# An antibody Fv against an OsmC-like protein

The binder covers a mostly helical surface, with adjoining loops and strands, on an OsmC-like protein from the Bacteroidota/Chlorobiota group. All structures and binding effects described here come from computation, not experiment.

Target sequence: MRMHLSIEQINDAVQFRGTNGDHDVTIASTGDQEGLSPMEMAALSVVGCSSIDLLTILEKQKQTVDDFHAEIDGTRAEEPPRVFTDLHLHYRLDGDVAPDKVRRAINLSLDKYCSVSNMVDQTATITFAFTVNGEQYEQDEQSPVGD

Starting Fv: VH: EVQLVQSGPELKKPGASVKVSCKASGYTSTKGGTNWVRQAPGQGLEWMGWINSRTGEPTYADDFKGRFVFSLDTSVSTAYLQISSLKAEDTAVYYCERLDPYDNWGQGTLVTVSS VL: DIQVTQSPSSLSASVGDRVTITCITSTDDLDFLNWYQQKPGKVPKLLISGATDLQPGVPSRFSGSGSGTDFTLTISSLQPEDVATYYCLQYDYFLSTFGQGTKVEIK

Modelled complex:
């Protein structure tokens, strides 16, 4: 399958409009401009891709997600080309969902299905935590603590 | 509360086309996706494929690549199965099943292909 | 290409008998398995998701077990209303495959 996108400079401040022919994004070169930087777009693609997978997997497992939020924090290398070295995702879900199913779904996405995370994890360590109905869970946490 | 209502039975001749609809009612759902399942008379269930509502991307089982096309119209919460160049062996009941938290199947659409 | 072998293809048992239906897959990297019941003239009904999770409203005599390539649906005490064809569905994110089905009858 072939993907085609283009960018066009939209002002003298080196700000771009990117498009796939149907939808646009604004690409910024600095934090003062409207839009996202290329590295911010890369980070968003990781959390966006994995979030789509997570929700799809949970629906296949007949879980009910009423509300969804996700964040990503990235750390870059000090030396050029200053790639991501660490990315940490935090997913927050409200609904009739089992925490163990959420953990499995995140792992399946990051390890198997999310093409973006599998590209990025060649040079960055990707970790996660998640919240279900106000209770926080860790990536490597197995059974609930009070076993 | 969610119901999947499929279009009515179809009687077609070989070589014709048919388009089966599967409309979700009871809530607005643009999430998940739609599975399509075939059941020929007296036979078992065959998974045909699914269409992802979030990406619009269809996936087809090997035996259903070619003449079978899945599509969506999210503005009316409806999924479609189109079968072109109909053959006698396409005679079957076609089910939709929504990829959502509920075990939701359409009532089935009988497509009969005979000369 | 996923291959799923369901056995037996049919069985006949008495009310109260324990019934076991198995599904074996050609690969162990599948993510999930469901069990469905289809009564004559009806649409399929999900009994068990994720190999072991009994769906709401499904009688507790139904249970699922297994992992990897071997999965089992058990009816601990067969009842007259359990006359149906049972299907497993093996799936991952992209693809699914039904077993051939097991027709359950009462002697």
């Amino acid at each position: 399958m072939r993907m085609h996108l283009s960018i066009e400079q939209i002002n003298d401040a080196v700000q771009f409009r990117g498009t796939n022919g149907d939808h646009d994004v604004t690409i910024a070169s600095t934090g003062d401009q409207e839009g996202l930087s290329p590295m911010e777009m890369a980070a968003l693609s990781v959390v966006g891709c994995s979030s789509i997978d997570l929700l799809t997997i949970l629906e296949k497992q007949k879980q009910t997600v009423d509300d969804f939020h996700a964040e990503i924090d990235g750390t870059r290398a000090e030396e050029p080309p200053r790639v991501f070295t660490d990315l940490h995702l935090h997913y927050r879900l409200d609904g009739d969902v089992a925490p163990d199913k959420v953990r499995r779904a995140i792992n399946l996405s990051l390890d198997k299905y999310c093409s973006v995370s599998n590209m990025v994890d060649q040079t960055a360590t990707i970790t996660f935590a998640f919240t279900v109905n106000g209770e926080q869970y860790e990536q490597d946490e197995q059974s609930p603590v009070g076993d | 509360e969610v119901q999947l209502v499929q279009s009515g039975p179809e009687l077609k001749k070989p070589g014709a086309s048919v388009k089966v609809s599967c409309k979700a009612s009871g809530y607005t759902s643009t999430k998940g996706g739609t599975n399509w399942v075939r059941q020929a008379p007296g036979q078992g269930l065959e998974w045909m494929g699914w269409i992802n509502s979030r990406t619009g991307e269809p996936t087809y089982a090997d035996d259903f690549k070619g003449r079978f096309v899945f599509s969506l119209d999210t503005s009316v919460s409806t999924a479609y199965l189109q079968i072109s160049s109909l053959k006698a062996e396409d005679t079957a009941v076609y089910y939709c099943e929504r990829l959502d938290p509920y075990d939701n199947w359409g009532q089935g659409t009988l497509v009969t292909v005979s000369s | 290409d996923i291959q799923v072998t369901q056995s037996p293809s049919s069985l006949s048992a008495s009310v109260g008998d324990r019934v076991t239906i198995t599904c074996i897959t050609s690969t162990d990297d599948l993510d999930f398995l469901n069990w469905y019941q289809q009564k004559p003239g009806k649409v399929p009904k999900l009994l068990i998701s994720g190999a072991t999770d009994l769906q709401p409203g499904v009688p507790s005599r139904f249970s699922g077990s297994g992992s990897g390539t071997d999965f089992t649906l058990t009816i601990s005490s067969l009842q007259p209303e359990d006359v149906a064809t049972y299907y497993c569905l093996q799936y991952d994110y992209f693809l699914s495959t039904f077993g051939q089905g097991t027709k359950v009858e009462i002697k």

Numbering runs sequentially along each chain, without an antibody scheme. Each step mutates the best design so far, the incumbent, and is compared with it.

## The CDR1 loops and the aromatic contacts

Problem: What do heavy-chain K31R and light-chain L30F do to the starting design?

Solution: The modelled interaction gets weaker. Both sit in CDR1 loops, where heavy-chain K31 only grazes target E59 and light-chain L30 has no lasting partner. The variant cannot be placed confidently on the target, and these sparse contacts do not explain why.

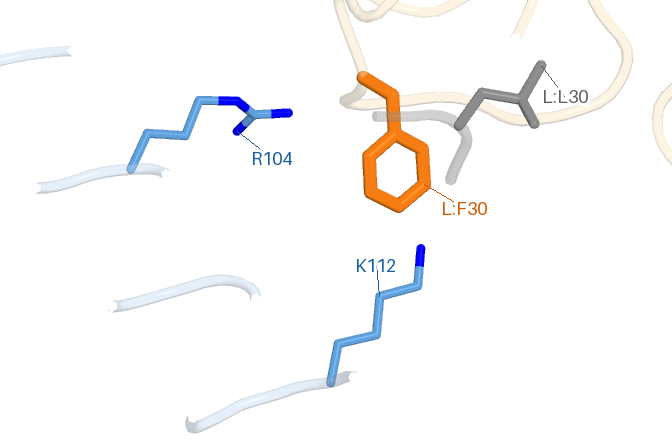
Light-chain L30F is laid onto the earlier pose near target R104 and K112, with the old side chain gray, the new one orange and target residues blue. These views use one predicted model apiece and draw its polar contacts as dashes; the text counts only contacts that most of the models share.

Problem: How does the design respond to heavy-chain L99Q with light-chain Y93T?

Solution: It comes out behind in the prediction. In the incumbent's CDR3 loops, heavy-chain L99 rests against target K60, while light-chain Y93 lies across target D53, T56, I57 and Y113 and hydrogen-bonds to that aspartate. The variant has no reliable pose, but threonine is probably too short to span the tyrosine's patch.

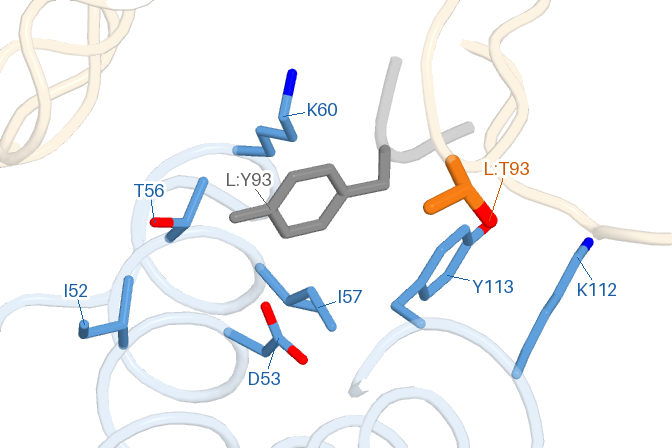
Light-chain Y93T is overlaid on the earlier pose beside target D53, T56, I57 and Y113.

Problem: What follows from heavy-chain W50Q with light-chain D53Q and Y93H?

Solution: The predicted effect is negative, and the binding position becomes uncertain. The step removes a heavy-chain CDR2 tryptophan that covers target T56 and K60, neutralizes a light-chain CDR2 aspartate paired with target K101, and shrinks the ring at light-chain 93. Any of these could account for the loss.

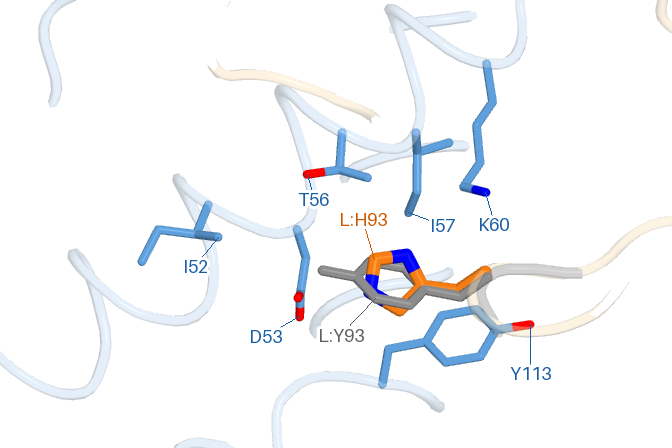
Light-chain Y93H is superimposed on the earlier pose near target D53, T56, I57 and Y113.

Problem: How do heavy-chain G32P, W50F and Y102L fare together?

Solution: This variant scores below the incumbent and yields no dependable pose. The backbone of heavy-chain G32 hydrogen-bonds to target E59, an arrangement that proline, rigid and lacking an amide hydrogen, may disturb. Phenylalanine also offers target T56 and K60 less surface than tryptophan. Heavy-chain Y102 has no regular contact to lose.

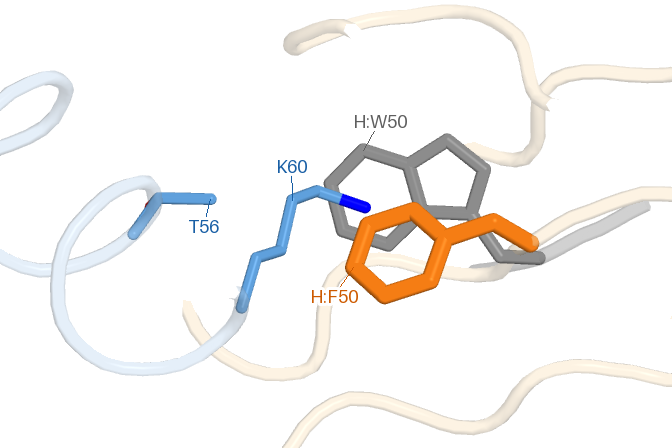
Heavy-chain W50F is shown beside target T56 and K60.

## Heavy-chain CDR3 and the target's K62 loop

Problem: What is the effect of heavy-chain D100S with light-chain L95F?

Solution: The modelled interaction gets stronger, and this becomes the incumbent. Heavy-chain D100 merely brushes target E59 and K62, whereas the serine's backbone hydrogen-bonds to K62. Removing a negative charge near E59 may help, although heavy-chain G32 loses its bond to that glutamate. Light-chain 95 makes no persistent contact in either form, but an indirect contribution remains possible.

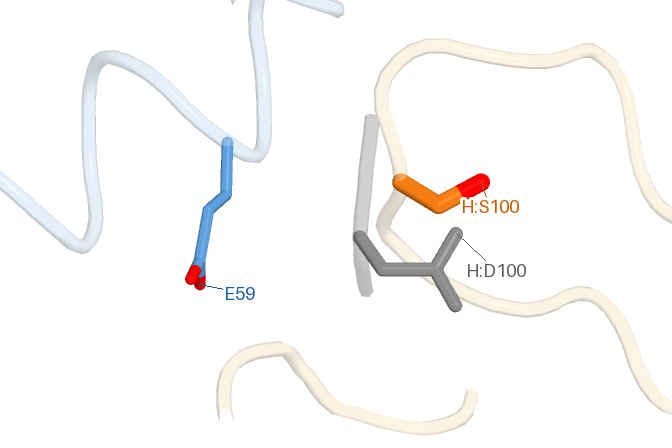
Heavy-chain D100S is shown near target E59.

Problem: What happens with heavy-chain R54H, P101R and Y102D?

Solution: The design comes out far ahead in the prediction, and all three mutations are kept. Heavy-chain P101 simply leans on target Q63 and T64. The arginine forms a salt bridge with target D96, touches A98, hydrogen-bonds to Q63 and pairs its backbone with that of K62. Its reach, charge and backbone amide hydrogen plausibly suit this site, while neighboring heavy-chain D102 has no stable partner.

In heavy-chain CDR2, H54 stays against target L55 and trades the arginine's salt bridge with E59 for packing and a hydrogen bond. Heavy-chain G33 and W50 also engage target E59, and heavy-chain N52 bonds to target T56. Some contacts with target K60 and the bond from heavy-chain S100 disappear. The gain belongs to the combination.

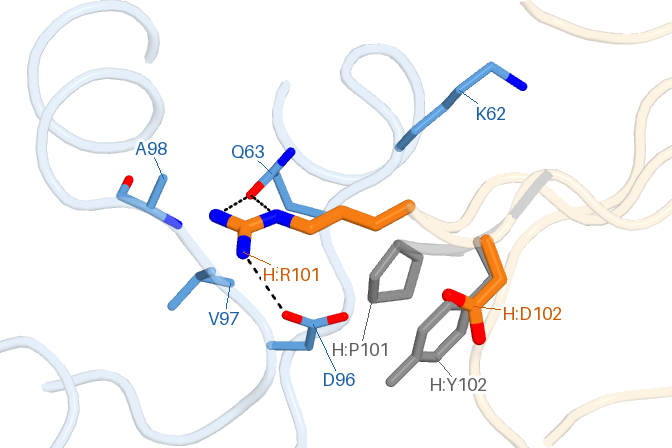
Heavy-chain P101R and Y102D appear near target K62, Q63, D96 and A98, with the old binder laid onto the new pose.

Problem: Where do heavy-chain S29I and S100E leave the design?

Solution: They put it far behind in the prediction. Heavy-chain 29 stays clear of the target, and the new glutamate only skims target E59 and K62. The pose shifts, recovering contacts with target K60 but losing those of heavy-chain G33 and W50 with E59 and of heavy-chain N52 with T56. As with the original aspartate, an acid at heavy-chain 100 may sit poorly near target E59.

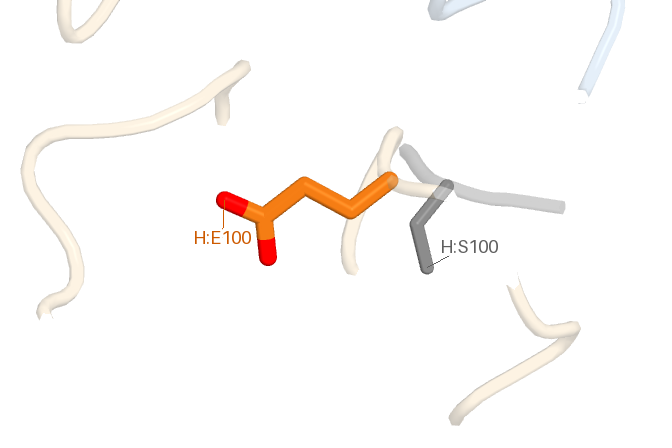
Heavy-chain S100E is shown with the old binder laid onto the new pose and no target residue near enough to draw.

Problem: What comes of heavy-chain G32R and E97F?

Solution: The pair is predicted to be strongly deleterious, with no trustworthy pose. Heavy-chain E97, in CDR3, forms a salt bridge with target K62 that phenylalanine cannot replace. Arginine also adds considerable bulk where glycine lightly meets target E59. Lost charge pairing and crowding are both plausible causes.

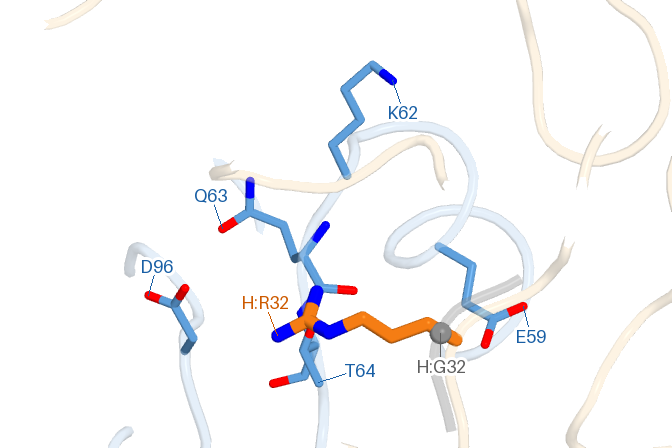
Heavy-chain G32R is overlaid on the earlier pose near target E59, K62, Q63 and T64.

## The light-chain loops and their heavy-chain neighbors

Problem: How does heavy-chain K31R perform alongside light-chain L30N and Y91F?

Solution: The modelled interaction gets much weaker. Neither CDR1 position has a firm contact before or after. In light-chain CDR3, F91 lies against target K60 as the tyrosine does, yet the pose moves and heavy-chain G33, W50 and N52 lose contacts with target E59 and T56. The missing hydroxyl may matter, though it has no target hydrogen bond in this incumbent, so the cause is unclear.

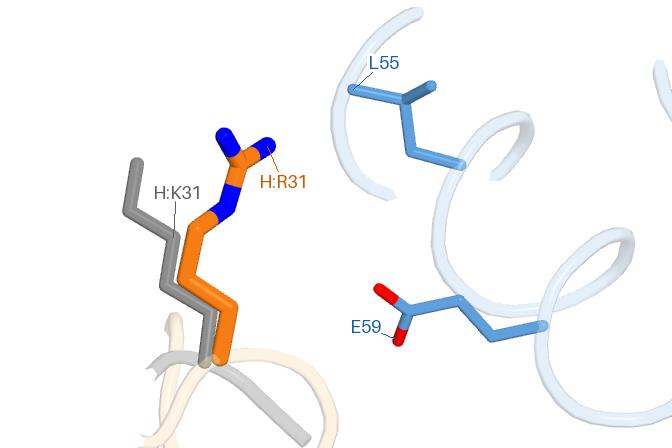
Heavy-chain K31R appears near target L55 and E59, with the old binder superimposed on the new pose.

Problem: What results from heavy-chain N52R with light-chain T27Q, F32M and Y93V?

Solution: The variant scores far below the incumbent. Light-chain F32 spans target I57, Q61, R104 and L108, but methionine holds only L108. Valine at light-chain 93 keeps some packing but loses target D53, and light-chain Q27 only just reaches target K112. Heavy-chain R52 retains the bond to target T56 and adds a salt bridge to E59, while heavy-chain S53 loses its bonds to that glutamate. The loss of aromatic coverage and the rearrangement probably outweigh the new charge pair.

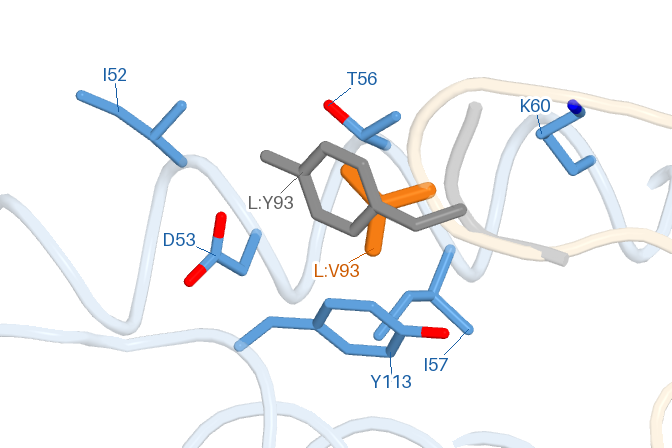
Light-chain Y93V is shown against target D53, T56, I57 and Y113.

Problem: What do heavy-chain K31R and G56F do with light-chain L30N and N34D?

Solution: The predicted effect is positive, and all four mutations pass into the new incumbent. Light-chain N34, in CDR1, hardly meets target K62, whereas aspartate forms a salt bridge with it. Heavy-chain D103 and light-chain framework residue Y36 also engage this lysine, and light-chain Y91 regains a hydrogen bond to the target's K60 backbone.

Heavy-chain R31 and light-chain N30 remain marginal, and heavy-chain F56 has no consistent contact. Since K31R and L30N also occur in the preceding variant with Y91F, the new charge pair is the likeliest explanation, though it is never tested alone.

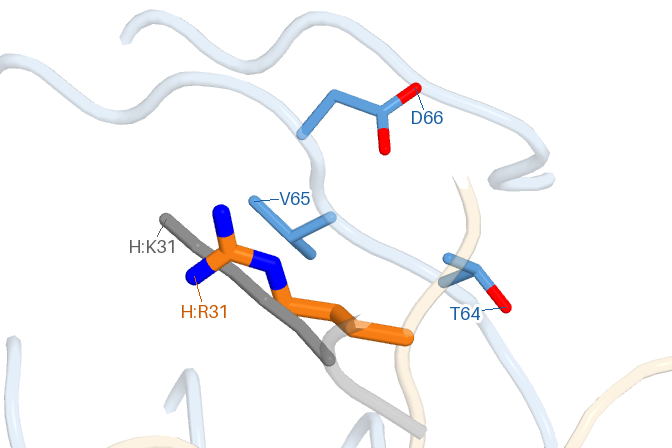
Heavy-chain K31R is shown near target T64, V65 and D66.

Problem: How does the design take heavy-chain R31M and E97S with light-chain F32T and S96R?

Solution: The prediction puts it far behind, without a settled pose. Heavy-chain 31 has little contact to lose, but E97S removes a salt bridge to target K62, and F32T takes away the ring covering target Q61, R104 and L108. Light-chain S96 hydrogen-bonds to target K60, so arginine there could bring both crowding and repulsion.

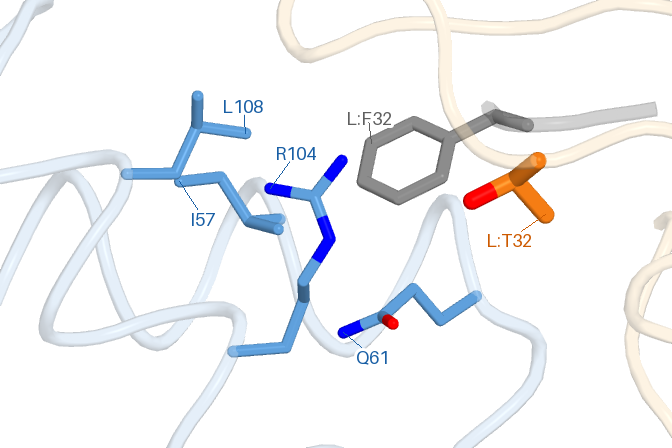
Light-chain F32T is laid onto the earlier pose beside target I57, Q61, R104 and L108.

## The CDR2 loops and the surrounding charges

Problem: What changes with heavy-chain H54D and R101Q?

Solution: The modelled interaction gets weaker. Heavy-chain H54 rests on target L55 and E59, whereas aspartate brings a like charge close to E59. Glutamine at heavy-chain 101 keeps the backbone pairing with target K62 and hydrogen-bonds to Q63 and D96, but cannot form the salt bridge. Light-chain D53 also loses target K101. Charge matching seems to matter more here than added hydrogen bonds.

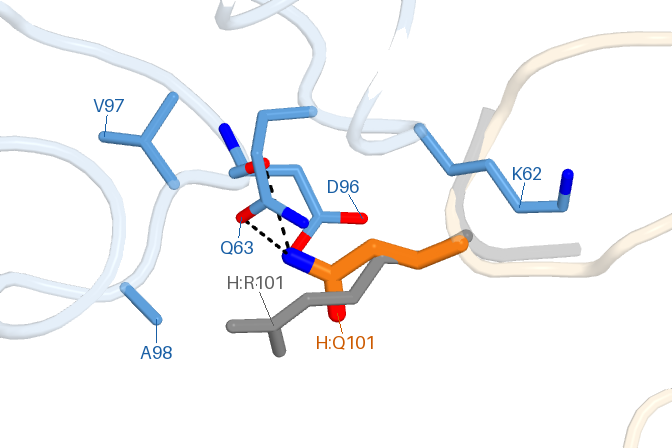
Heavy-chain R101Q is shown with target K62, Q63, D96 and A98.

Problem: What is the outcome of heavy-chain W50E and N52K with light-chain F32W?

Solution: The predicted effect is strongly negative. Heavy-chain E50 gains a salt bridge to target K60 but gives up the tryptophan's packing across T56, E59 and K60. Heavy-chain K52 loses asparagine's hydrogen bond to target T56 and puts a positive charge near K60. Light-chain W32 reaches target I57 but leaves R104, which also loses its salt bridge to light-chain D31. One new charge pair apparently cannot repay these losses.

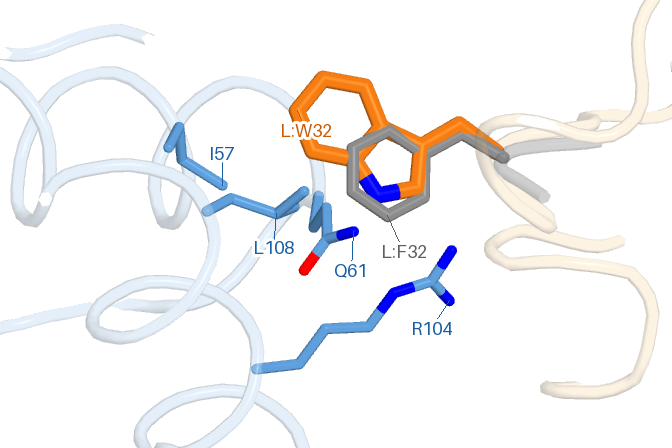
Light-chain F32W is shown among target I57, Q61, R104 and L108.

Problem: How do heavy-chain G32N and light-chain N30Y and G50L affect the design?

Solution: The variant scores below the incumbent. All three positions go from glancing to firmer contact: heavy-chain N32 hydrogen-bonds to target T64, light-chain Y30 engages target R104 and L108, and light-chain L50 presses on target K101. However, light-chain D53 loses its salt bridge to K101, and light-chain Y91 its bond to the target's K60 backbone. The added bulk may displace more useful interactions.

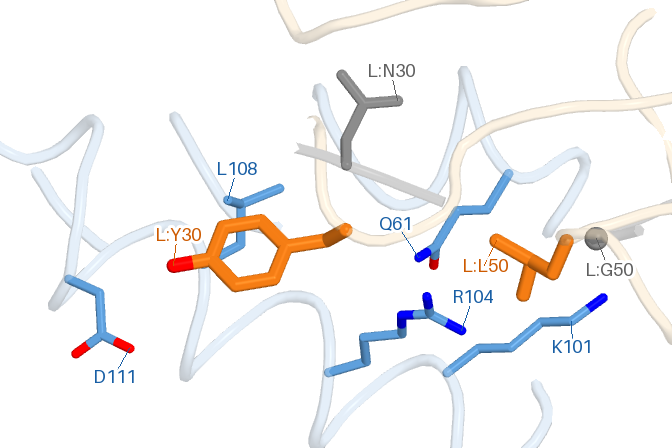
Light-chain N30Y and G50L are shown near target Q61, K101, R104 and L108.

## The whole interface

The best design comes from the step that includes light-chain N34D. It carries heavy-chain K31R, R54H, G56F, D100S, P101R and Y102D, with light-chain L30N, N34D and L95F. It comes out far ahead of the start in the prediction, with a confidently modelled interface.

Final Fv: VH: EVQLVQSGPELKKPGASVKVSCKASGYTSTRGGTNWVRQAPGQGLEWMGWINSHTFEPTYADDFKGRFVFSLDTSVSTAYLQISSLKAEDTAVYYCERLSRDDNWGQGTLVTVSS VL: DIQVTQSPSSLSASVGDRVTITCITSTDDNDFLDWYQQKPGKVPKLLISGATDLQPGVPSRFSGSGSGTDFTLTISSLQPEDVATYYCLQYDYFFSTFGQGTKVEIK

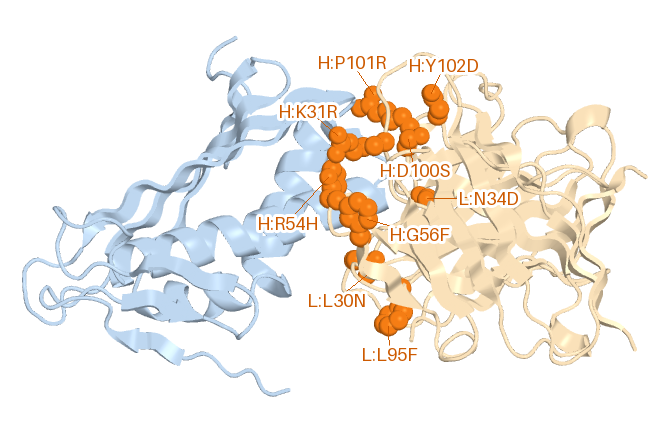
The final complex shows the target in pale blue and the binder in pale orange, with side chains that differ from the start as orange spheres.

The predictions favor acids facing this target's basic residues: heavy-chain E97 and light-chain D34 at K62, and light-chain D53, D31 and D29 at K101, R104 and K112 respectively. Target D96 is well served by arginine at heavy-chain 101. Around target T56 and E59, the favored partners are polar and not acidic: heavy-chain N52, S53 and H54.

Aromatic rings supply the modelled packing. Heavy-chain W50 covers target T56 to K60, and light-chain Y91 also meets K60. Light-chain F32 covers target Q61, R104 and L108, while light-chain Y93 spans target D53, T56, I57 and Y113.

With the caveat that every step combines mutations, the predictions argue against shrinking these rings, placing acids near target E59 or bases near K60, replacing heavy-chain G32, and adding contacts at the expense of established ones.